# Interface edits in an antibody Fv against OsmC

The binder covers a β-sheet face of osmotically inducible protein OsmC, together with an adjoining helix and loops near the N-terminus. This surface mixes charged arginine, glutamate and aspartate side chains with nonpolar ones.

Target sequence: MDERFEVVAQAGSFRTEAEGDAEYVLRWPHRWTSGGVEVRSAFTGGHVLNLAVAACVLNDLYREAAARGLELRGVRVRAEGGFDTATWRSTGITYGVEVDGDAPEAVVTALIATVGEVAEIPRALRQGAEVTRAGD

Starting Fv: VH: EVQLVQSGAEVKKPGSSVKVSCKASGGTFIYYIYSWVRQAPGQGLEWMGGIIPLYGTTNYAQKFQGRVTITADESTSTAYMELSSLRSEDTAVYYCARGGLHSPNTSGISWGQGTLVTVSS VL: NFMLTQPHSVSESPGKTVTISCTRSSGSIGFYSVYWYQQRPGSAPTTVIYRDNYRPSGVPDRFSGSIDSSSNSASLTISGLKTEDEADYYCQSYYDLNFYMVFGGGTKLTVL

This is the structural model for those sequences.
């Protein structure tokens, strides 16, 4: 059974009123929202990899919206992805975006498409970054 | 205002096909996900498949793979579901449902009124 | 795939509170949004809860949704039960992020 390493990053109206009873829920200061970003993730390499994608997309959505004068009441980004158990290569990372705001669907869709193209973490993963151990 | 208006009830013979339409109003048609869900008499809701018109992406439940075809016509704001090789157990009410692609609105999923398809010999 | 398991039926008296459970067999319940639908006899379903705990406009605040990560379940709670609440209730979630829908088996609510 393939694990999907599911993570959530959400801000604004998507933040839960849930008390700190929820396992694997973190709250981080956030440049774009005074309430911060709520993260649901286990602490494993697979989860943190997917979280890097979700967090980058979430932040870029706020940045690109601000550049367009669009107000976002909330953003939720969910990400999942796993590894082939024979080769241990990524089988791909999929993310989904929800936006709460007053902008028309076409404007939101265009915003999300732009972020998908420019977001630096997804781009780095598509390129395949070199990873080396220091001092070898 | 969101409205999903489906085509009328149909009576079909085993082995034939049925094509049900779902005309959407409210919002821009291609920026939504359209799903088809059926309900046999006295039974629960069963997802058949869906389409994202913006991308032309379809997905079908395994049970219906090979028998169901879901399409969309942007010019008429209409989604279609065609089920072939009909059997008596395909007698059901067929619903279309609409959800936001990226901007789920405050109302969640909108449902059409349903289309009764009766398959009898 | 996964399953969403609901009780087949529940009953309670007018004015009381009922809770309908929806347990997900695999994958985290909290990762994939949960929806609740009310269906009266002869009618199409209507959404009473979306995205776990939000109510569409027009749905009374006596309807509420919640998630329990420890049991991997969602719940629909209806307080102040009224006779018009008698209906079938379905939970629904997703196999993928927002496309492949999976429904629970449905719960018949009887208001005595």
């Amino acid at each position: 059974m393939d694990e999907r390493f599911e993570v959530v990053a959400q801000a604004g109206s998507f933040r839960t009123e849930a008390e700190g009873d929820a396992e694997y829920v973190l709250r981080w200061p956030h440049r774009w929202t005074s309430g911060g970003v709520e993260v649901r993730s286990a602490f494993t390499g697979g989860h943190v990899l997917n979280l890097a994608v979700a967090a980058c997309v979430l932040n870029d959505l706020y940045r690109e919206a601000a550049a367009r004068g669009l107000e976002l009441r909330g953003v939720r980004v969910r990400a999942e992805g796993g590894f082939d158990t024979a080769t241990w290569r990524s089988t791909g990372i999929t993310y989904g975006v929800e936006v709460d705001g007053d902008a028309p669907e076409a404007v939101v869709t265009a915003l999300i498409a732009t972020v998908g193209e420019v977001a630096e973490i997804p781009r780095a993963l598509r390129q395949g970054a070199e990873v080396t151990r220091a001092g070898d | 205002e969101v409205q999903l208006v489906q085509s009328g009830a149909e009576v079909k013979k085993p082995g034939s096909s049925v094509k049900v339409s779902c005309k959407a109003s409210g919002g821009t048609f291609i920026y939504y996900i359209y799903s088809w869900v059926r309900q046999a008499p006295g039974q629960g809701l069963e997802w058949m498949g869906g389409i994202i018109p913006l991308y032309g992406t379809t997905n079908y439940a395994q049970k219906f793979q090979g028998r169901v075809t879901i399409t969309a016509d942007e010019s008429t704001s209409t989604a279609y579901m065609e089920l072939s090789s009909l059997r008596s157990e395909d007698t059901a009410v067929y619903y279309c449902a609409r959800g936001g692609l990226h901007s789920p609105n405050t109302s969640g999923i909108s449902w059409g009124q349903g289309t009764l398809v009766t398959v009898s010999s | 795939n996964f399953m969403l398991t609901q009780p087949h039926s529940v009953s309670e008296s007018p004015g009381k509170t009922v809770t309908i459970s929806c347990t997900r067999s695999s994958g985290s319940i909290g990762f994939y949004s949960v929806y609740w639908y009310q269906q009266r006899p002869g009618s199409a379903p209507t959404t009473v809860i979306y995205r776990d705990n939000y109510r569409p406009s027009g749905v009374p605040d006596r309807f509420s949704g919640s998630i329990d990560s420890s049991s991997n379940s969602a719940s629909l709670t209806i307080s102040g039960l009224k006779t018009e609440d008698e209906a079938d209730y379905y939970c629904q979630s997703y196999y993928d992020l927002n496309f492949y829908m999976v429904f629970g088996g449905g719960t018949k609510l009887t208001v005595l």

All structures and binding outcomes here are predictions from modeled complexes, not measurements. Binder residues are marked HC (heavy chain) or LC (light chain), and unmarked residues belong to OsmC. Numbering is sequential along each chain and follows no antibody scheme. Each variant is made from and compared with the working design, the best so far.

## LC F31Y + LC L97N

With LC F31Y + LC L97N, predicted affinity is essentially unchanged. In CDR-L1, LC Tyr31 keeps the aromatic packing against Glu6, Val7, Val8 and Arg78, and trades packing on Ala79 and Glu80 for a hydrogen bond to the Ala79 backbone. In CDR-L3, LC Leu97 rests on Arg78, Thr94 and Tyr95, whereas asparagine only grazes this patch. Nearby hydrogen bonds also shift, so gains and losses may cancel. Neither edit is kept.

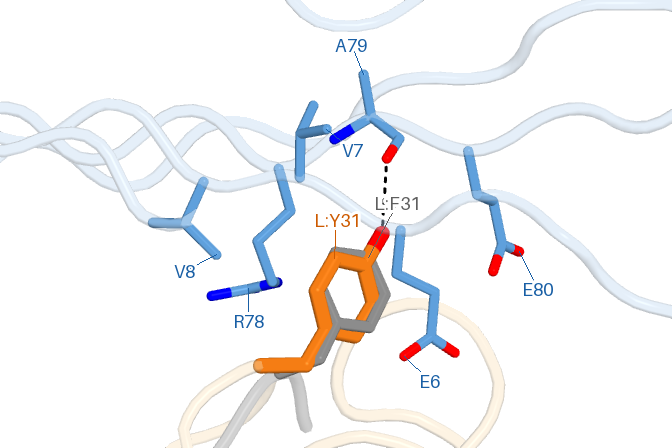
LC F31Y beside Glu6, Val8, Arg78 and Ala79, with the old side chain gray, the new one orange and target residues blue. The close-ups each come from a single predicted structure, whose polar contacts are dashed; the description keeps to bonds found in a majority of the models.

## HC H102F + LC L97N

HC H102F + LC L97N makes computed binding go down sharply. In CDR-H3, HC His102 forms a backbone hydrogen bond with Val99 and lies against Thr109 and Ile112 of the helix. The variant cannot be placed reliably, so its contacts are unknown. Because LC L97N is tolerated in the previous variant, suspicion falls on the phenylalanine, which is larger than histidine and lacks its polar ring nitrogens.

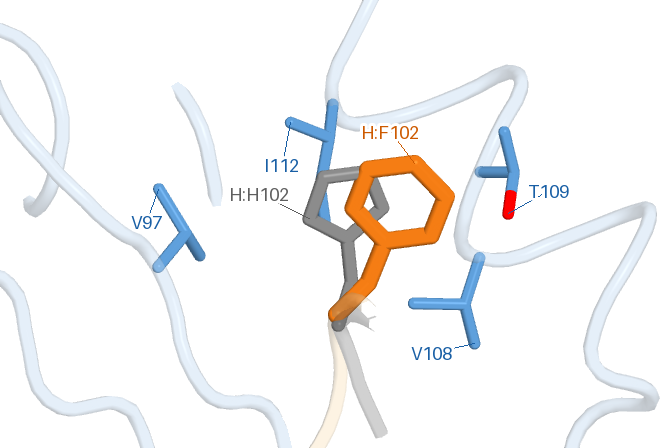
HC H102F, overlaid on the working design's pose, near Val97, Thr109 and Ile112.

## HC P104F + HC T106R

After HC P104F + HC T106R, predicted affinity rises. HC Pro104 sits against Glu98, while HC Phe104 reaches Phe14 and Asp100 and forms a backbone hydrogen bond with Val99. Replacing proline frees a backbone NH, which plausibly helps CDR-H3 pair with the target strand. HC position 106 has no lasting contact before or after, although its contribution cannot be separated. Elsewhere, LC Arg51 gains a salt bridge to Glu98. Both edits enter the working design.

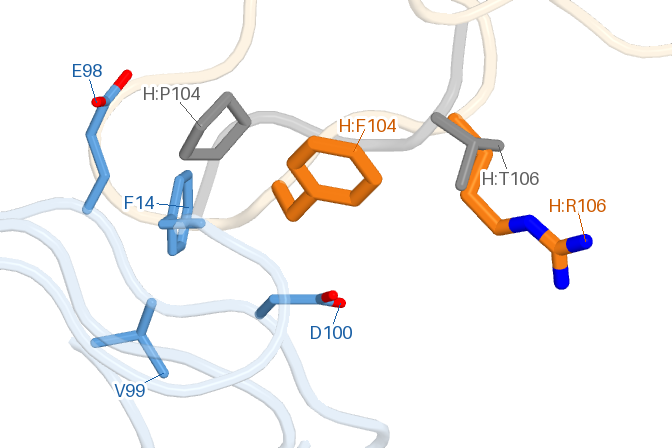
HC P104F + HC T106R with Phe14, Glu98, Val99 and Asp100.

## LC Y32R + LC R51H

LC Y32R + LC R51H brings a large decrease in predicted affinity. LC Tyr32 packs against and hydrogen-bonds to Glu6, whereas the arginine makes only a backbone hydrogen bond to Arg76. In CDR-L2, LC His51 meets Phe14 and relieves a like-charge pairing with Arg76, but gives up the Glu98 salt bridge. LC Phe31 also slips off Val7 and Arg78, suggesting a wider loosening of the light chain.

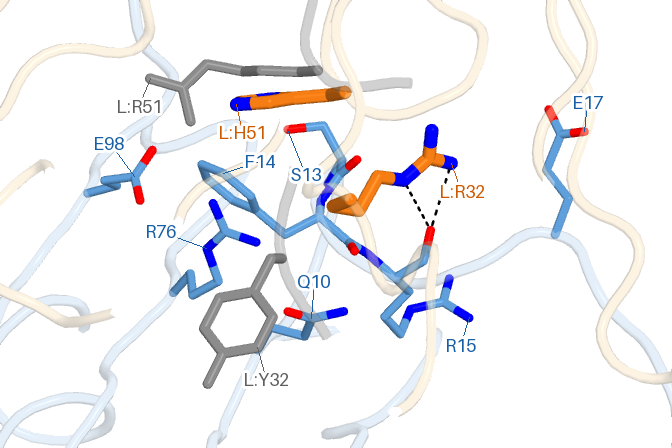
LC Y32R + LC R51H near Phe14, Arg76 and Glu98, with the old binder overlaid on the new pose.

## HC L101D + LC L97W

For HC L101D + LC L97W, predicted affinity falls steeply. HC Leu101 has no stable target contact, and LC Leu97 lies on Arg78 and Tyr95. No dependable pose emerges for the variant. Tryptophan may be too bulky for that patch, or aspartate may disturb CDR-H3, but the pair does not distinguish these possibilities.

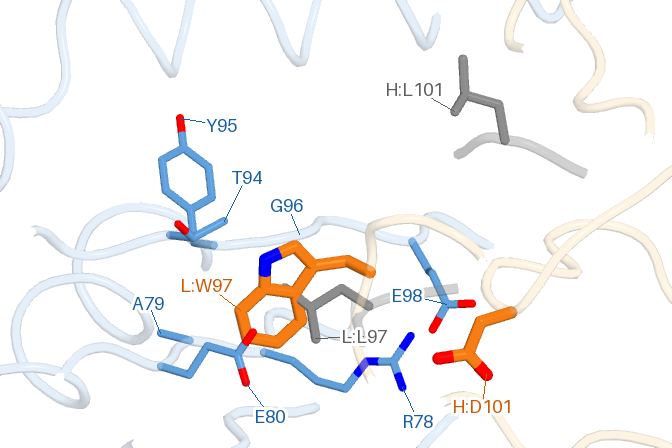
HC L101D + LC L97W, overlaid on the working design's pose, with Arg78, Tyr95 and Glu98.

## HC S103R + HC F104I

HC S103R + HC F104I leaves computed binding about level. HC Ser103 only brushes the target, while the arginine hydrogen-bonds to the Ala103 backbone and leans on Glu105. HC Ile104 preserves the packing on Phe14 and Asp100 and the Val99 backbone bond, so these contacts need no aromatic ring. The added contacts bring no clear benefit, and the working design stands.

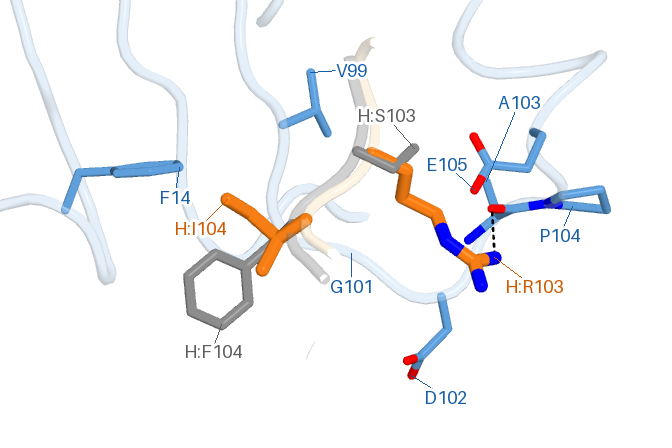
HC S103R + HC F104I beside Phe14, Val99, Ala103 and Glu105.

## HC H102D + LC L97V

With HC H102D + LC L97V, predicted affinity decreases greatly. In the working design, HC His102 hydrogen-bonds to the backbones of Val97 and Val99 and touches Ile112. The variant's placement is uncertain. A carboxylate may be costly to bury beside Ile112, and the shorter valine may not reach Arg78 and Tyr95 as LC Leu97 does.

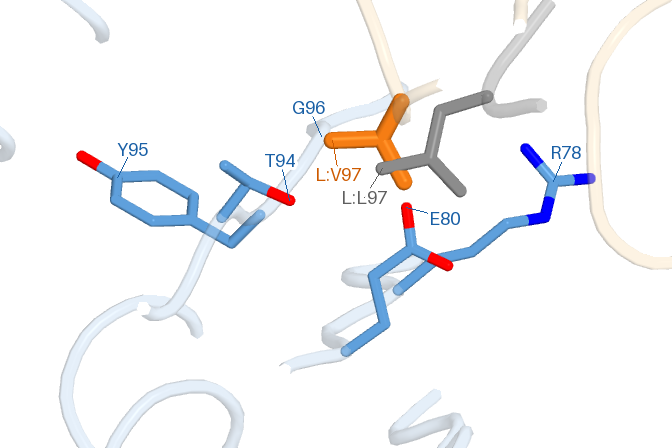
LC L97V with Arg78, Glu80, Thr94 and Tyr95.

## HC Y55K + HC L101P

HC Y55K + HC L101P sends computed binding far down. HC Tyr55, in CDR-H2, only skims Thr109, HC Leu101 has no persistent contact, and the variant lacks a trustworthy pose. Contacts therefore do not explain the loss. One possibility is that proline distorts the backbone leading into HC His102.

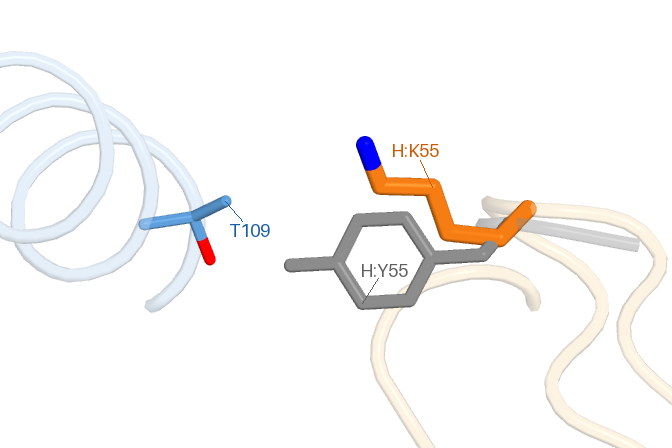
HC Y55K, overlaid on the working design's pose, near Thr109.

## HC H102M + LC F31D

Under HC H102M + LC F31D, predicted affinity falls a long way. The modeled complex is too uncertain to assign new contacts. Methionine lacks the hydrogen-bonding ring of HC His102, while aspartate replaces the broad face that LC Phe31 presents to Glu6, Val7, Val8 and Arg78 with a charge that Glu6 could repel. Either edit could be responsible.

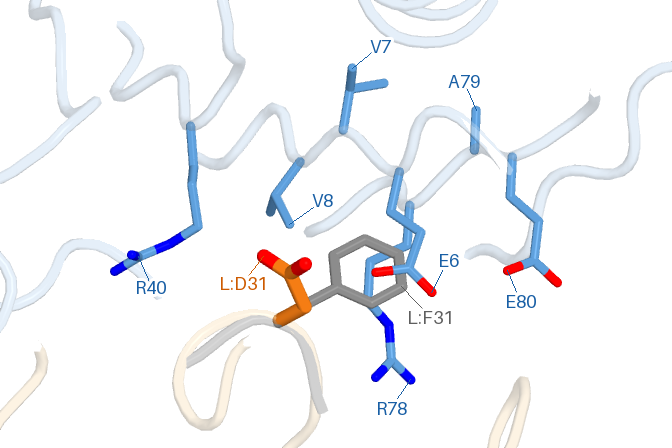
LC F31D, overlaid on the working design's pose, among Glu6, Val7, Val8 and Arg78.

## HC F104I + LC S33N

With HC F104I + LC S33N, computed binding goes up. LC Ser33 scarcely reaches Arg76 and Arg78, whereas asparagine hydrogen-bonds to both and to Glu98. Its amide both donates and accepts, which suits this mixed-charge cluster. HC Ile104 retains the phenylalanine's contacts and adds packing on Glu98. LC Tyr95 also engages Arg4, and HC Leu54 meets Thr109, though LC Tyr32 loses its packing on Glu6. Since HC F104I gives no gain alongside HC S103R, the asparagine is the likelier contributor, but it is not tested alone. Both edits are carried forward.

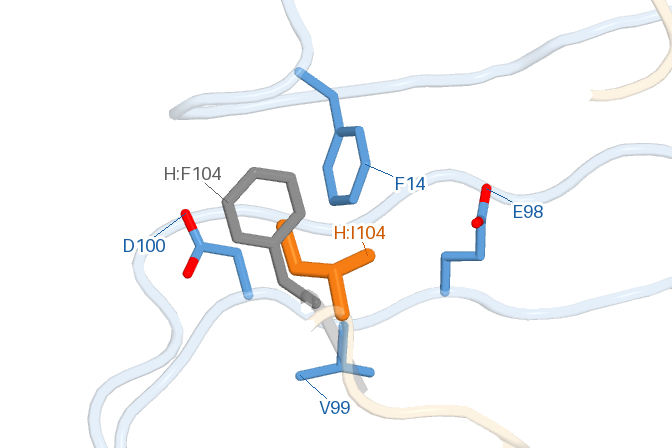
HC F104I beside Phe14, Glu98, Val99 and Asp100.

## HC Y31F + HC S103Q

After HC Y31F + HC S103Q, predicted affinity holds roughly steady. In CDR-H1, HC Phe31 covers Glu105, Ala106 and Thr109 just as tyrosine does, suggesting that the hydroxyl matters little. HC Gln103 exchanges the serine's hydrogen bonding with Glu105 for a bond to the Ala103 backbone and packing on Glu105 and Val108, apparently an even trade. The edits are not retained.

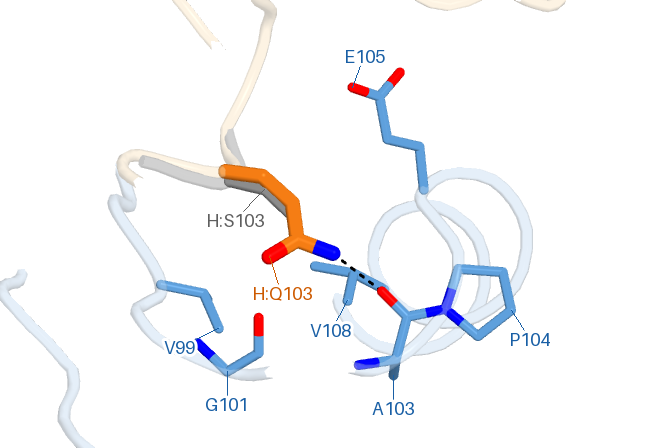
HC S103Q near Ala103, Glu105 and Val108.

## HC S103N + LC L97T

For HC S103N + LC L97T, predicted affinity decreases sharply. HC Asn103 loses the serine's side-chain bond to Glu105 but bonds to the Gly101 and Ala103 backbones and touches Val108. LC Leu97 by now spans Arg78, Ala79, Glu80, Thr94 and Tyr95, with a backbone bond to Glu80, and threonine holds none of this. That loss is a plausible cause, although the earlier tolerance of LC L97N suggests that the leucine's importance depends on its context.

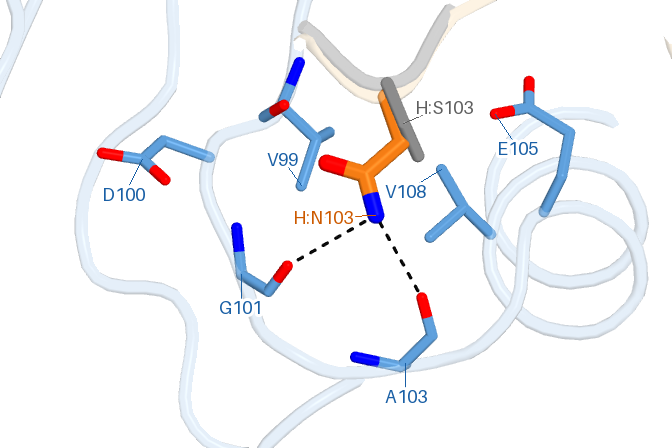
HC S103N with Gly101, Ala103, Glu105 and Val108.

## HC Y31K + LC R51Y

HC Y31K + LC R51Y produces a steep fall in predicted affinity. The variant has no well-defined pose. Lysine removes the ring that HC Tyr31 lays on the helix. LC Arg51 sits close to the like-charged Arg76, yet any relief from replacing it fails to rescue the pair, as with the earlier histidine variant.

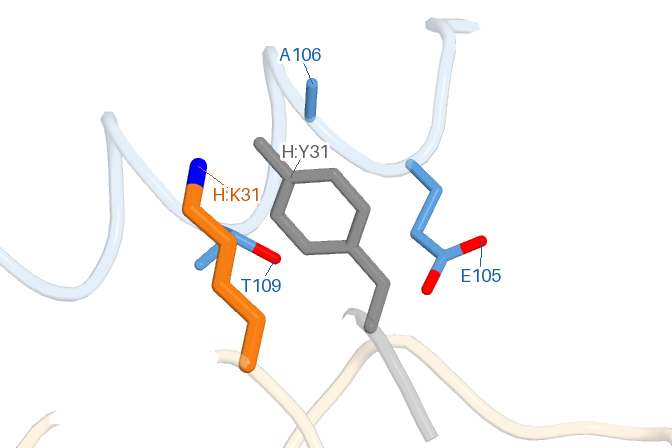
HC Y31K beside Glu105, Ala106 and Thr109.

## HC L101N + LC N33F

With HC L101N + LC N33F, computed binding goes down heavily. No reliable complex results. Phenylalanine cannot reproduce the hydrogen bonds from LC Asn33 to Arg76, Arg78 and Glu98, and may crowd those residues. HC Leu101 makes only glancing contact with Val97 and Glu105, but every variant replacing it fares badly, so it may support the loop's shape.

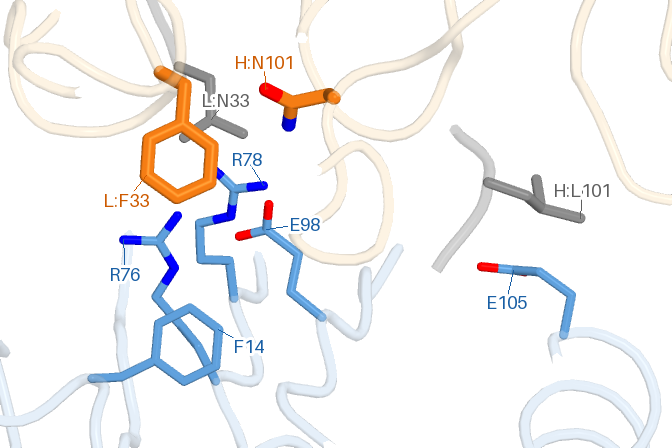
HC L101N + LC N33F, overlaid on the working design's pose, with Arg76, Arg78, Glu98 and Glu105.

## HC L54I + LC F99G

Following HC L54I + LC F99G, predicted affinity increases. HC Leu54 rests on Thr109, which the isoleucine touches only lightly, and LC position 99 has no sustained target contact as either residue. These contacts do not account for the gain, though glycine might let CDR-L3 settle differently. Both edits are kept.

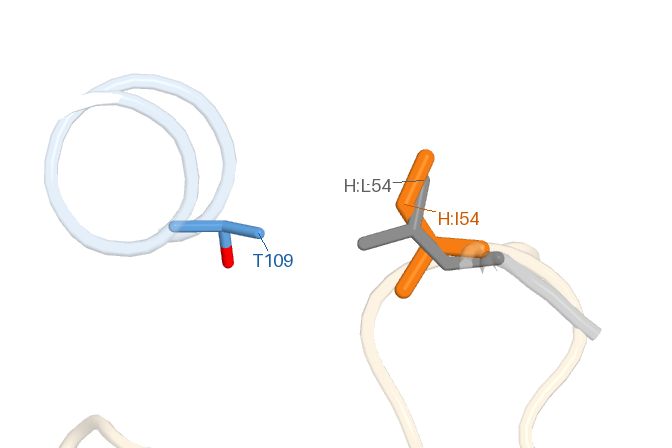
HC L54I next to Thr109.

## The final design

The best design carries HC L54I + HC P104I + HC T106R + LC S33N + LC F99G. Its predicted affinity is far above that of the starting Fv, and its interface is modeled with confidence. Here HC Arg106 forms a salt bridge with Asp100, although it also lies near the like-charged Arg73.

Final Fv: VH: EVQLVQSGAEVKKPGSSVKVSCKASGGTFIYYIYSWVRQAPGQGLEWMGGIIPIYGTTNYAQKFQGRVTITADESTSTAYMELSSLRSEDTAVYYCARGGLHSINRSGISWGQGTLVTVSS VL: NFMLTQPHSVSESPGKTVTISCTRSSGSIGFYNVYWYQQRPGSAPTTVIYRDNYRPSGVPDRFSGSIDSSSNSASLTISGLKTEDEADYYCQSYYDLNGYMVFGGGTKLTVL

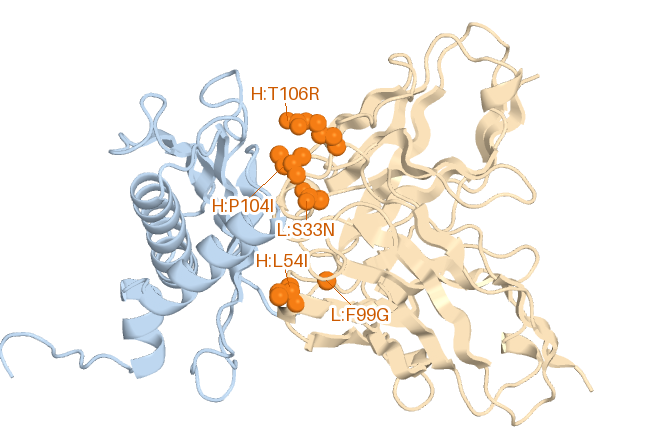
The final complex, with OsmC pale blue, the binder pale orange and side chains that differ from the start as orange spheres.

## What OsmC wants from a binder

The predictions favor a CDR-H3 that pairs with the target backbone at Val99, with histidine at HC 102 and a hydrophobic residue with a free backbone NH, isoleucine or phenylalanine, at HC 104 beside Phe14. An aromatic ring at HC 31 covers the helix, while HC 103 accommodates serine, arginine or glutamine.

On the light chain, they favor an aromatic residue at LC 31 over Val7, Val8 and Arg78, a hydrogen-bonding tyrosine at LC 32, and a small amide at LC 33 between Arg78 and Glu98. LC Tyr95 engages Arg4, and leucine suits LC 97 against the target's Thr94 and Tyr95.

Because all edits come in pairs, the warnings are inferences. The predictions argue against replacing HC Leu101, HC His102 or LC Arg51, putting proline at HC 104, exchanging the interface aromatics for charged residues, and placing bulky rings at LC 33 or LC 97.